A phenylalanine in a loop near the N-terminus is the landmark of this site on a NAC domain-containing protein from Pentapetalae. The binder is a nanobody, numbered sequentially along its chain. All structures and binding outcomes here are computed, and none is measured experimentally.

Target: MVDRDSSEAHMSIAASSIFPGFRFCPTDEELISYYLRKKLDGDEDSVQVISELELCTFEPWDLPEKSFIQSDNEWFFFSPRGRKYPNGSQSKRATECGYWKATGKERVVKSGQNVIGTKRTLVFHLGRAPKGERTEWIMHEYCVNDKSQVNSLIFFFC

Starting nanobody: EVQLVESGGGLVRAGGSLRLSCAASLRTSLIVVFRMGWFRQDPGKEREFVAAINIQRGGTSYPDSVKGRFTISKDNARNAVYLQMNNLKPEDTAVYYCAVSTRPLAPPEEYDYWGQGTQVTVSS

This is the structural model for those sequences.
């Protein structure tokens, strides 16, 4: 997948004042400022479009069918139990067949000049940490910056 | 948030065909369409379900009164659905309404947004 700034694709569509309602194409800002915020505030009805599941109870190849939105290459989920650091000393996100490993540094997400949250990338590896084989499954994890005990994850798969 | 524009209605003789279109215009990127449907209504009567399509997964649904004669389809590029109506009968005469649901877990008969309707008249 070409990782063009998805803002360019969204800006192109937004310029027509008609949004692609058959496809779900939120920006990073929208994922945090609207979807994740609403979810954390308990507004389940407003964010029904994004399914909720426990991330590591499923292998990545099983996740597409769990989404309400049909797609060939990307899916979105909330994960209320996906602890980023179970005890602060671990960053493991293990499944039966493999594990998600963070790659690169965490990036900030802004609304205008305001930092509203963070985004980081994880790659799925088959096998047992640390010797797993890297796959093409990629997750972007979004978090709000104002604390909260509840972590919510939103997936993109390549 | 969602504006629906129906077209394609008109007068046709029994046994004829019409194709209705419904185009959706979304003014926000924060919702997505999950189901679109067609309903019809004569004055003073209850609105009757005619056809529905799951926009995300493609499944379709029809009542027995139109099954085999009517076909709903979608056009992702145009954010539109079509209702092909074949072998039309005088009892198909009604105002036809397009409807959209943006809630994946809503009951199948619940729709959030409705068009203004287009008249279909089938003459003997």
């Amino acid at each position: 997948m070409v990782d063009r700034d998805s803002s360019e694709a969204h800006m192109s569509i937004a310029a027509s004042s008609i949004f692609p309602g058959f496809r779900f194409c939120p920006t990073d800002e929208e994922l945090i400022s609207y979807y994740l915020r609403k979810k954390l505030d308990g507004d389940e009805d407003s964010v029904q479009v994004i399914s909720e599941l426990e991330l590591c109870t499923f292998e990545p190849w099983d996740l597409p069918e769990k989404s309400f939105i049909q797609s060939d290459n990307e899916w979105f989920f909330f994960s209320p139990r996906g602890r980023k650091y179970p005890n602060g000393s671990q960053s493991k996100r293990a499944t039966e067949c493999g594990y998600w490993k963070a790659t690169g540094k965490e990036r900030v997400v802004k609304s205008g000049q305001n930092v509203i949250g963070t985004k980081r990338t994880l790659v799925f590896h088959l096998g047992r940490a640390p010797k797993g084989e890297r796959t093409e499954w990629i997750m972007h994890e979004y978090c709000v910056n104002d604390k909260s005990q509840v972590n919510s994850l939103i997936f993109f798969f390549c | 948030e969602v504006q629906l524009v129906e077209s394609g209605g008109g007068l046709v003789r029994a046994g004829g065909s019409l194709r209705l279109s419904c185009a959706a215009s979304l003014r926000t990127s924060l919702i997505v369409v999950f189901r679109m449907g067609w309903f019809r209504q004569d004055p003073g009567k209850e609105r009757e379900f005619v056809a529905a399509i799951n926009i995300q997964r493609g499944g379709t649904s029809y009542p027995d009164s139109v099954k085999g004669r009517f076909t709903i389809s979608k056009d992702n590029a145009r954010n539109a659905v079509y209702l092909q109506m074949n072998n039309l009968k005088p009892e198909d005469t009604a105002v036809y309404y397009c409807a959209v649901s943006t809630r994946p877990l809503a009951p199948p008969e619940e729709y959030d947004y409705w068009g203004q309707g287009t008249q279909v008249t089938v003459s003997s």

That landmark, target Phe22, is surrounded by binder Val33, Met36, Ile55, Asn76 and Asn79. Each step makes swaps in the parent, the best nanobody so far, and is compared with it.

## Step 1: CDR1 and CDR3

Owing to Ser29 to Glu and Leu105 to Gly, the complex is predicted to weaken greatly, with no reliable pose. Ser29 hydrogen-bonds to target Glu30, which another carboxylate might repel. Glycine also removes the side chain that rests on target Gln48 and Phe68.

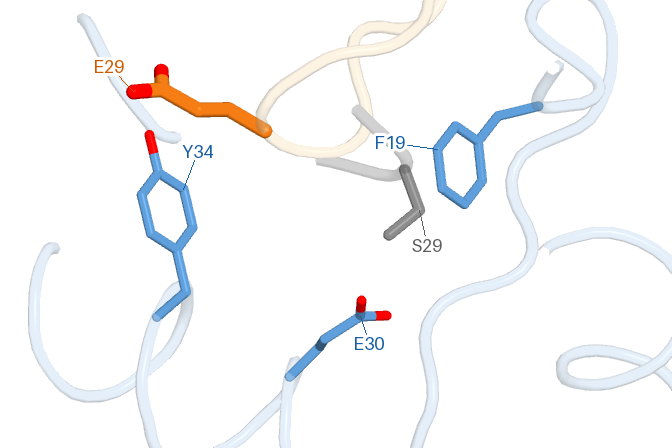
Ser29 to Glu on the parent's pose near target Phe19, Glu30 and Tyr34, with the old side chain gray, the new orange and the target blue. Dashes in these pictures mark polar contacts in a single prediction; some don't hold up in repeat predictions, and the text doesn't count them.

## Step 2: CDR1 and CDR2

Within the binder, Thr28 to Tyr and Ile55 to Val sharply decrease predicted affinity, leaving the pose uncertain. Thr28 only grazes target Phe19, while Ile55 lies against Phe22. The added ring or the shortened side chain could be responsible.

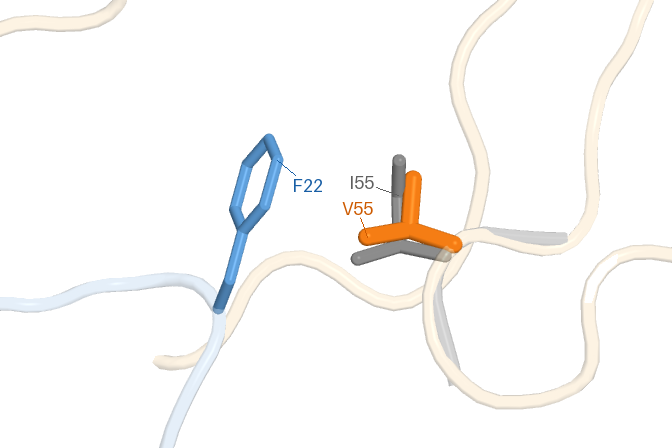
Ile55 to Val, overlaid on the parent's pose beside target Phe22.

## Step 3: CDR1 and CDR2

The variant with Phe34 to Met and Ile55 to Val shows better predicted binding and becomes the parent. Phe34 touches target Val49, Phe68 and Ile69, whereas Met34 keeps only Phe68. Val55 still meets target Phe22. Elsewhere, binder Val32 gains target Arg23, Pro104 gains Val49, and Arg57 bonds to the Pro64 backbone.

Flexible methionine may let its neighbours settle, though neither swap is isolated. Val55's presence here casts suspicion on Tyr28 in step 2.

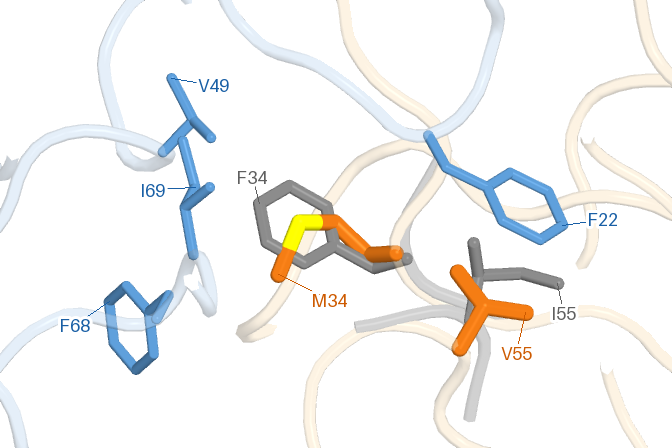
Phe34 to Met and Ile55 to Val with target Phe22, Val49, Phe68 and Ile69.

## Step 4: CDR1 and CDR2

The thing to know about Leu30 to Met with Arg57 to Leu is that the pair greatly weakens the modelled interaction. No dependable pose emerges. Leu30 sits against target Glu30 and Tyr34. Arg57 hydrogen-bonds to target Gln70 and the backbone of Pro64 and Ser67, which a leucine side chain cannot do.

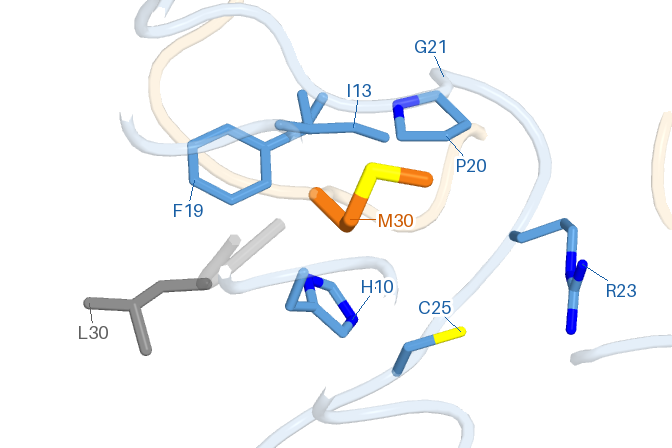
Leu30 to Met on the parent's pose, with target residues including Phe19, Pro20 and Arg23.

## Step 5: CDR1 and CDR2

In the variant with Ser29 to Ala and Arg57 to His, the binder's predicted hold is far weaker and its placement unclear. Alanine lacks the hydroxyl for target Glu30, and histidine is probably too short to reproduce arginine's bonds.

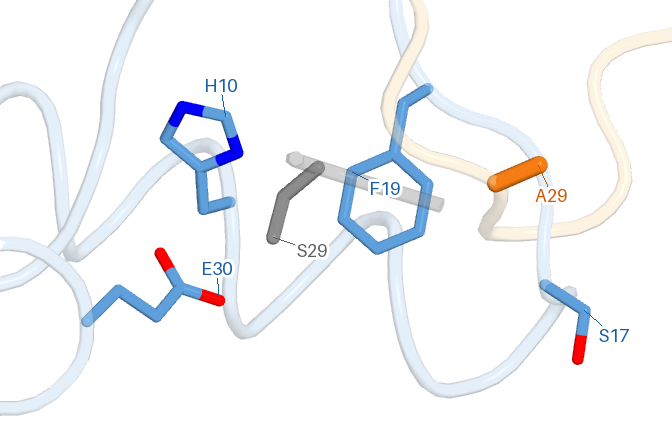
Ser29 to Ala on the parent's pose near target His10, Ser17, Phe19 and Glu30.

## Step 6: CDR1 and CDR3

Owing to Val33 to Ala and Arg103 to Lys, the modelled complex weakens severely and has no convincing pose. Val33 pairs backbones with target Gly21 and covers Phe22, so alanine may leave that ring underpacked. Arg103 leans on target Gln48, and lysine preserves its charge.

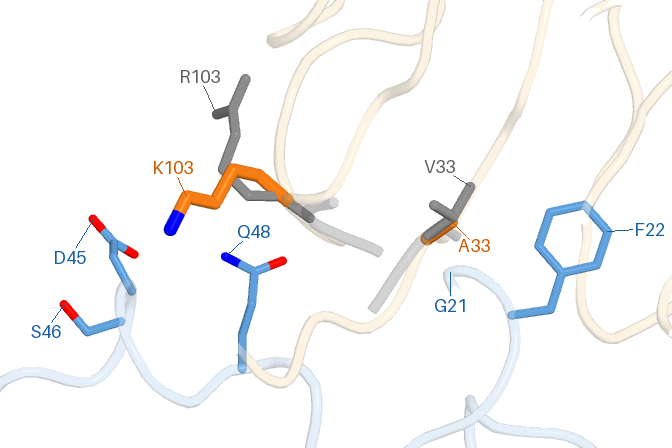
Val33 to Ala and Arg103 to Lys on the parent's pose, with target Gly21, Phe22, Asp45 and Gln48.

## Step 7: CDR1

Within the binder, Thr28 to Asn and Met34 to Phe decrease predicted affinity. Asn28 finds no lasting contact, while Phe34 regains target Val49 and Ile69. However, binder Leu26 loses its backbone bond to target Phe19, and Val32 leaves Phe22 and Arg23. Fuller packing at one position may come at the rest of the loop's expense.

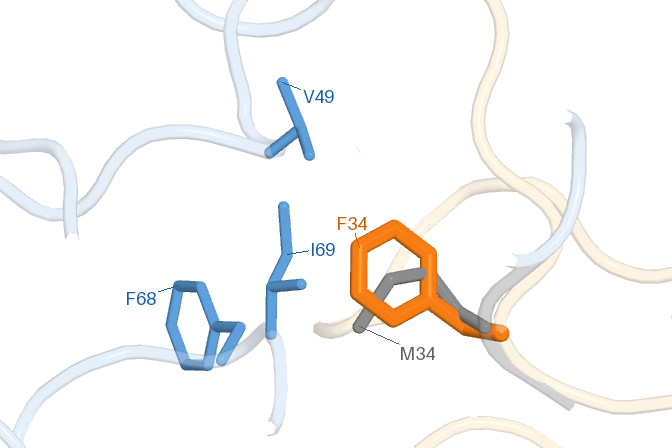
Met34 to Phe with target Val49, Phe68 and Ile69.

## Step 8: CDR1 and CDR3

The variant with Thr28 to Phe and Pro104 to Gln shows much poorer predicted binding, without a trustworthy pose. Pro104 nestles against target Gln48, Val49 and Phe68, a largely nonpolar patch that may suit glutamine poorly. Position 28, marginal to the interface, again receives a bulky ring.

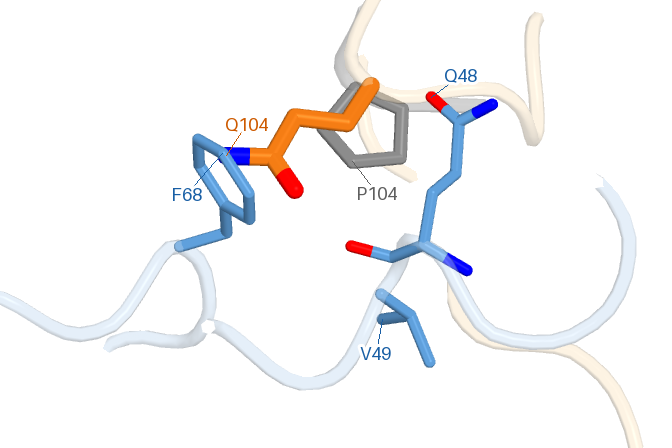
Pro104 to Gln on the parent's pose near target Gln48, Val49 and Phe68.

## Step 9: CDR2 and CDR3

Together, Arg57 to Tyr and Pro104 to Arg greatly weaken the predicted interaction, and the pose is unresolved. Tyrosine removes a positive charge from beside the target's backbone carbonyls, while arginine brings one to Val49 and Phe68. Either mismatch could matter.

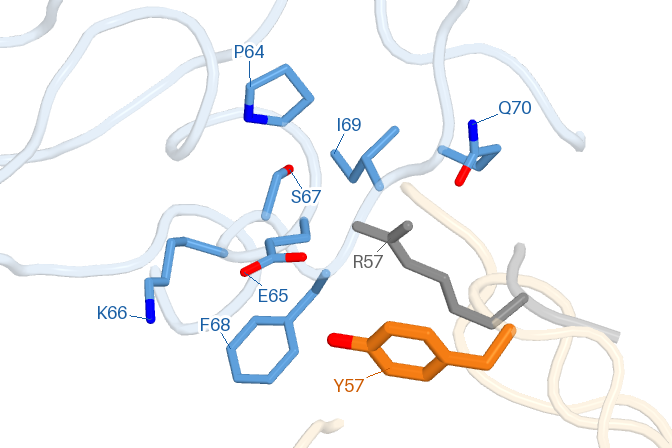
Arg57 to Tyr on the parent's pose beside target Pro64 through Gln70.

## Step 10: CDR1 and CDR2

With Leu30 to Ile and Arg57 to Val, the binder's computed hold is far weaker, with no credible placement. Isoleucine branches closer to the backbone, perhaps spoiling the fit at target Glu30 and Tyr34. Valine offers none of arginine's side-chain hydrogen bonds.

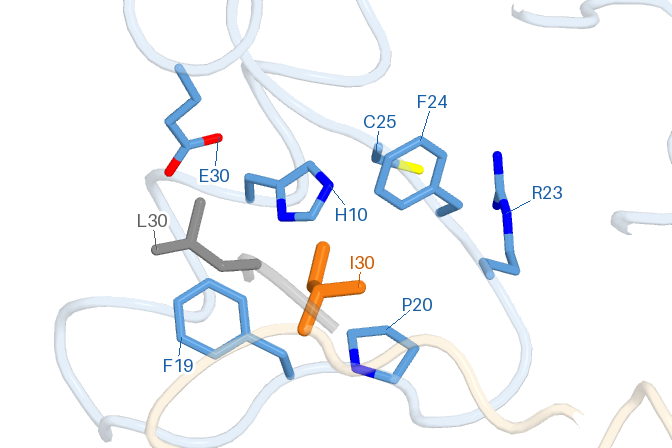
Leu30 to Ile on the parent's pose, with target residues including Phe19, Phe24 and Glu30.

## Step 11: CDR1 and CDR3

Owing to Ser29 to Thr and Leu105 to Asp, the predicted complex weakens greatly. Thr29 retains serine's contacts with target Phe19 and Glu30. Asp105 gives up leucine's packing on target Phe68 and its backbone bond to Gln48, making it the likelier cause. Binder Leu26 also loses its bond to target Phe19.

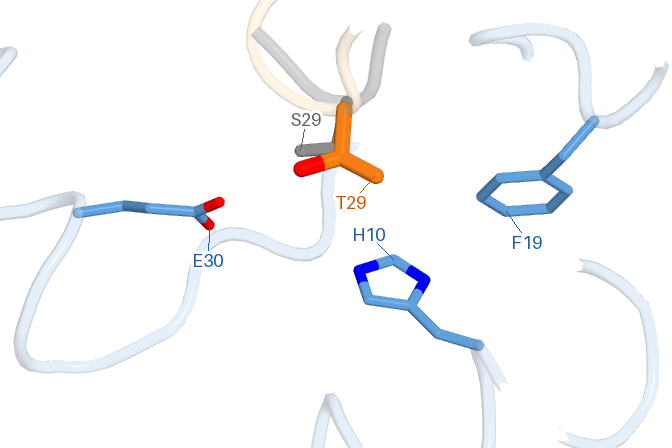
Ser29 to Thr with target His10, Phe19 and Glu30.

## Step 12: CDR1 and CDR2

Within the binder, Ser29 to Tyr and Arg57 to Gln lower predicted affinity. Tyr29 trades the hydrogen bond to target Glu30 for one to His10, and lies against Ile13, Phe19 and Glu30. Neutral Gln57 merely brushes target Ser67, Phe68 and Gln70. Tyrosine's wider reach apparently cannot offset the lost bonds.

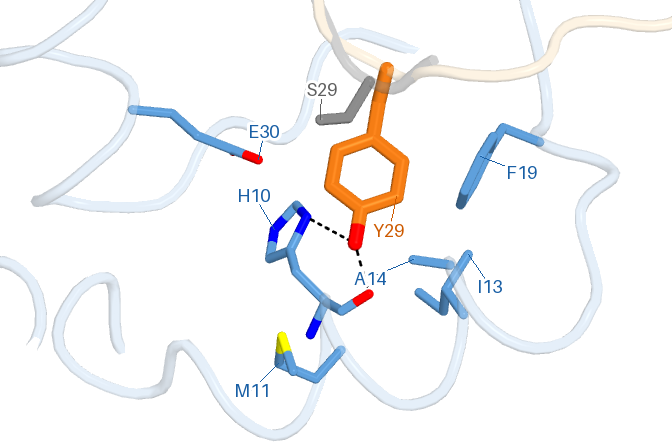
Ser29 to Tyr with target residues including His10, Ile13, Phe19 and Glu30.

## Step 13: CDR1 and CDR3

The variant with Leu30 to Arg and Ala106 to Pro shows far poorer predicted binding and no firm pose. Despite the nearby acidic target Glu30, arginine may not replace leucine's packing on Tyr34. Ala106 scarcely reaches target Gln48, but proline could reshape CDR3.

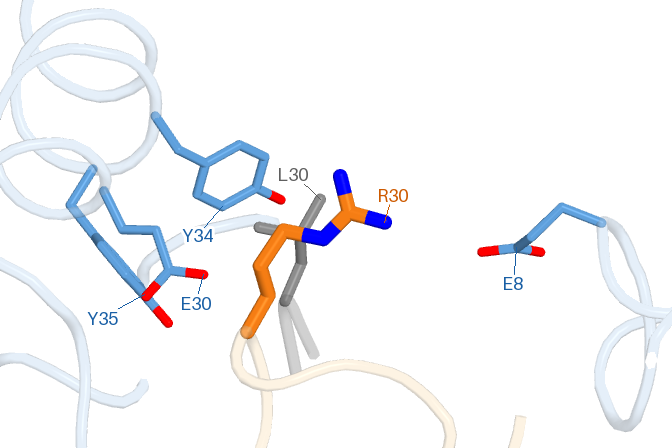
Leu30 to Arg with target Glu8, Glu30, Tyr34 and Tyr35.

## Step 14: CDR1 and CDR3

The thing to know about Thr28 to Leu with Arg103 to Gln is that the pair sharply weakens the predicted interaction. Leu28 makes no persistent contact, and Gln103 bonds to the target's Asp45 backbone instead of resting on Gln48. The binder shifts, breaking the bonds from its Leu26 and Ser29 to target Phe19 and Glu30. The contacts do not reveal which swap moves it.

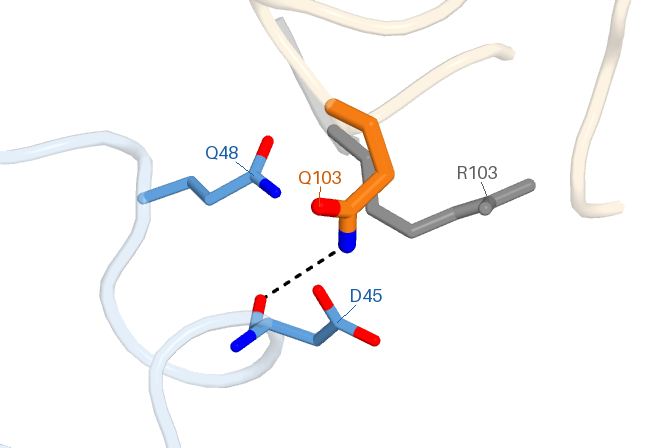
Arg103 to Gln with target Asp45 and Gln48.

## Step 15: CDR1

In the variant with Ser29 to Thr and Val33 to Pro, the binder's predicted hold is weaker. Pro33 still touches target Phe22 but loses the backbone bond to Gly21, plausibly because proline has no amide hydrogen. The pose moves, Thr29 now only skims target Glu30, and binder Leu26 loses its bond to target Phe19.

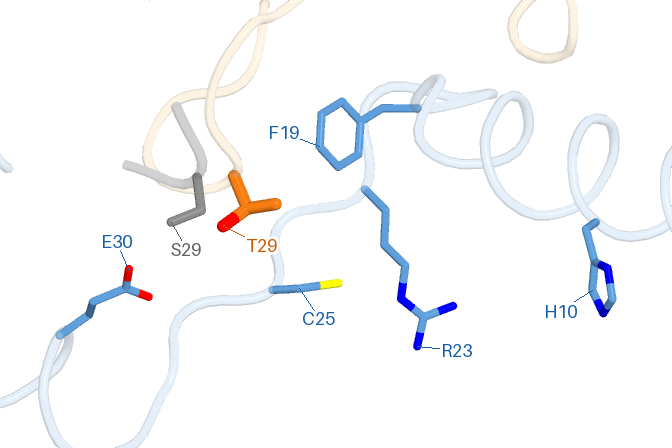
Ser29 to Thr with target His10, Phe19, Arg23, Cys25 and Glu30.

## Step 16: CDR1 and CDR3

Owing to Leu30 to Val and Arg103 to Asp, the computed complex weakens greatly, leaving no reliable pose. Valine may fall short of target Tyr34, while aspartate reverses a charge near target Gln48 and the acidic Asp45.

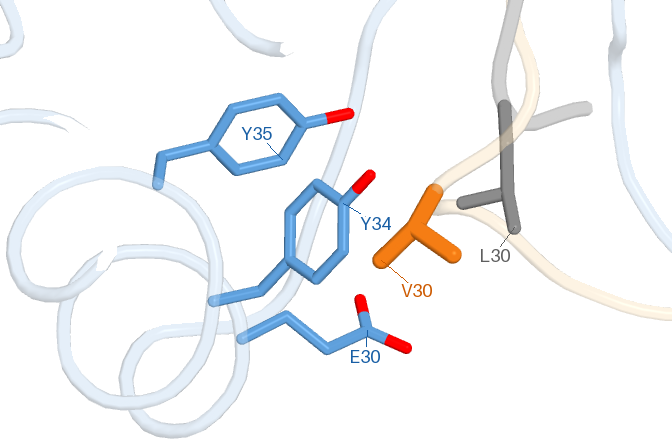
Leu30 to Val on the parent's pose near target Glu30, Tyr34 and Tyr35.

## Step 17: CDR2 and CDR3

Within the binder, Arg57 to Lys and Arg103 to Lys increase predicted affinity, and both are kept. Lys57 retains the bond to the target's Ser67 backbone, drops those to Pro64 and Gln70, and settles against Phe68. Lys103 stays on target Gln48.

Neither swap earns the credit alone, but a long, positive side chain seems more important at 57 than arginine's full set of bonds. Lys103's presence here points to Ala33 as the trouble in step 6.

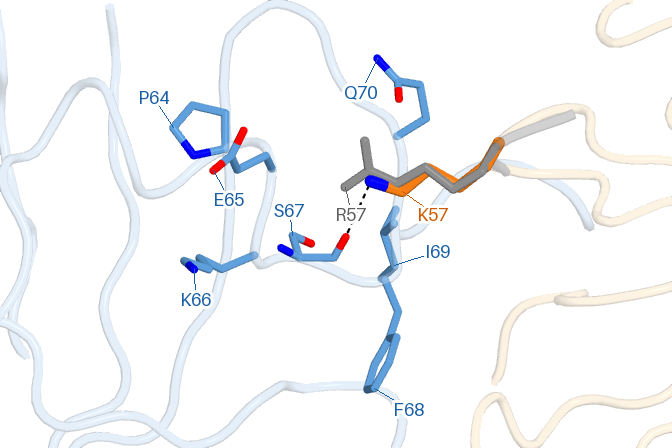
Arg57 to Lys beside target Pro64 through Gln70.

## What the target wants

The best design carries Met34, Val55, Lys57 and Lys103. It is predicted to bind better than the start, with moderate confidence in the interface.

Final nanobody: EVQLVESGGGLVRAGGSLRLSCAASLRTSLIVVMRMGWFRQDPGKEREFVAAINVQKGGTSYPDSVKGRFTISKDNARNAVYLQMNNLKPEDTAVYYCAVSTKPLAPPEEYDYWGQGTQVTVSS

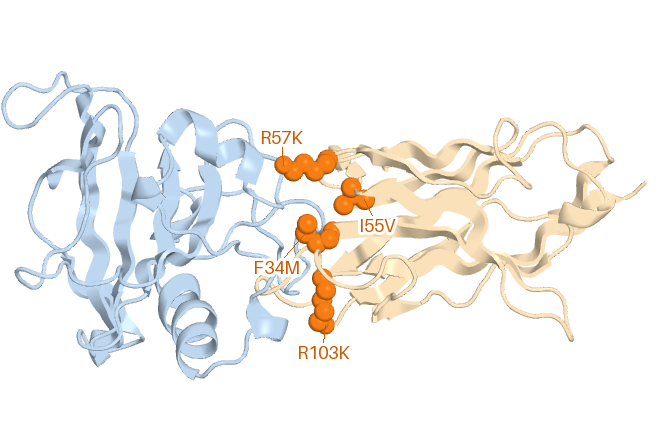
The final complex, target pale blue and binder pale orange, with side chains that differ from the start as orange spheres.

The predictions favor a CDR1 that pairs its backbone with the target's, through Leu26 to target Phe19 and Val33 to target Gly21. They favor nonpolar cover for target Phe22 from binder Val33, Met36 and Val55. Binder position 29 suits a small hydroxyl facing target Glu30, and position 30 suits leucine against target Tyr34.

Around target Phe68, the preferred binder side chains are the nonpolar Met34, Pro104 and Leu105, flanked by long, positive ones at 57 and 103.

In the binder, the predictions argue against replacing Thr28 or Leu30, putting alanine or proline at 33, removing the charge at 57 or 103, and making 104 or 105 polar. Because every swap comes with a partner, these preferences remain inferences.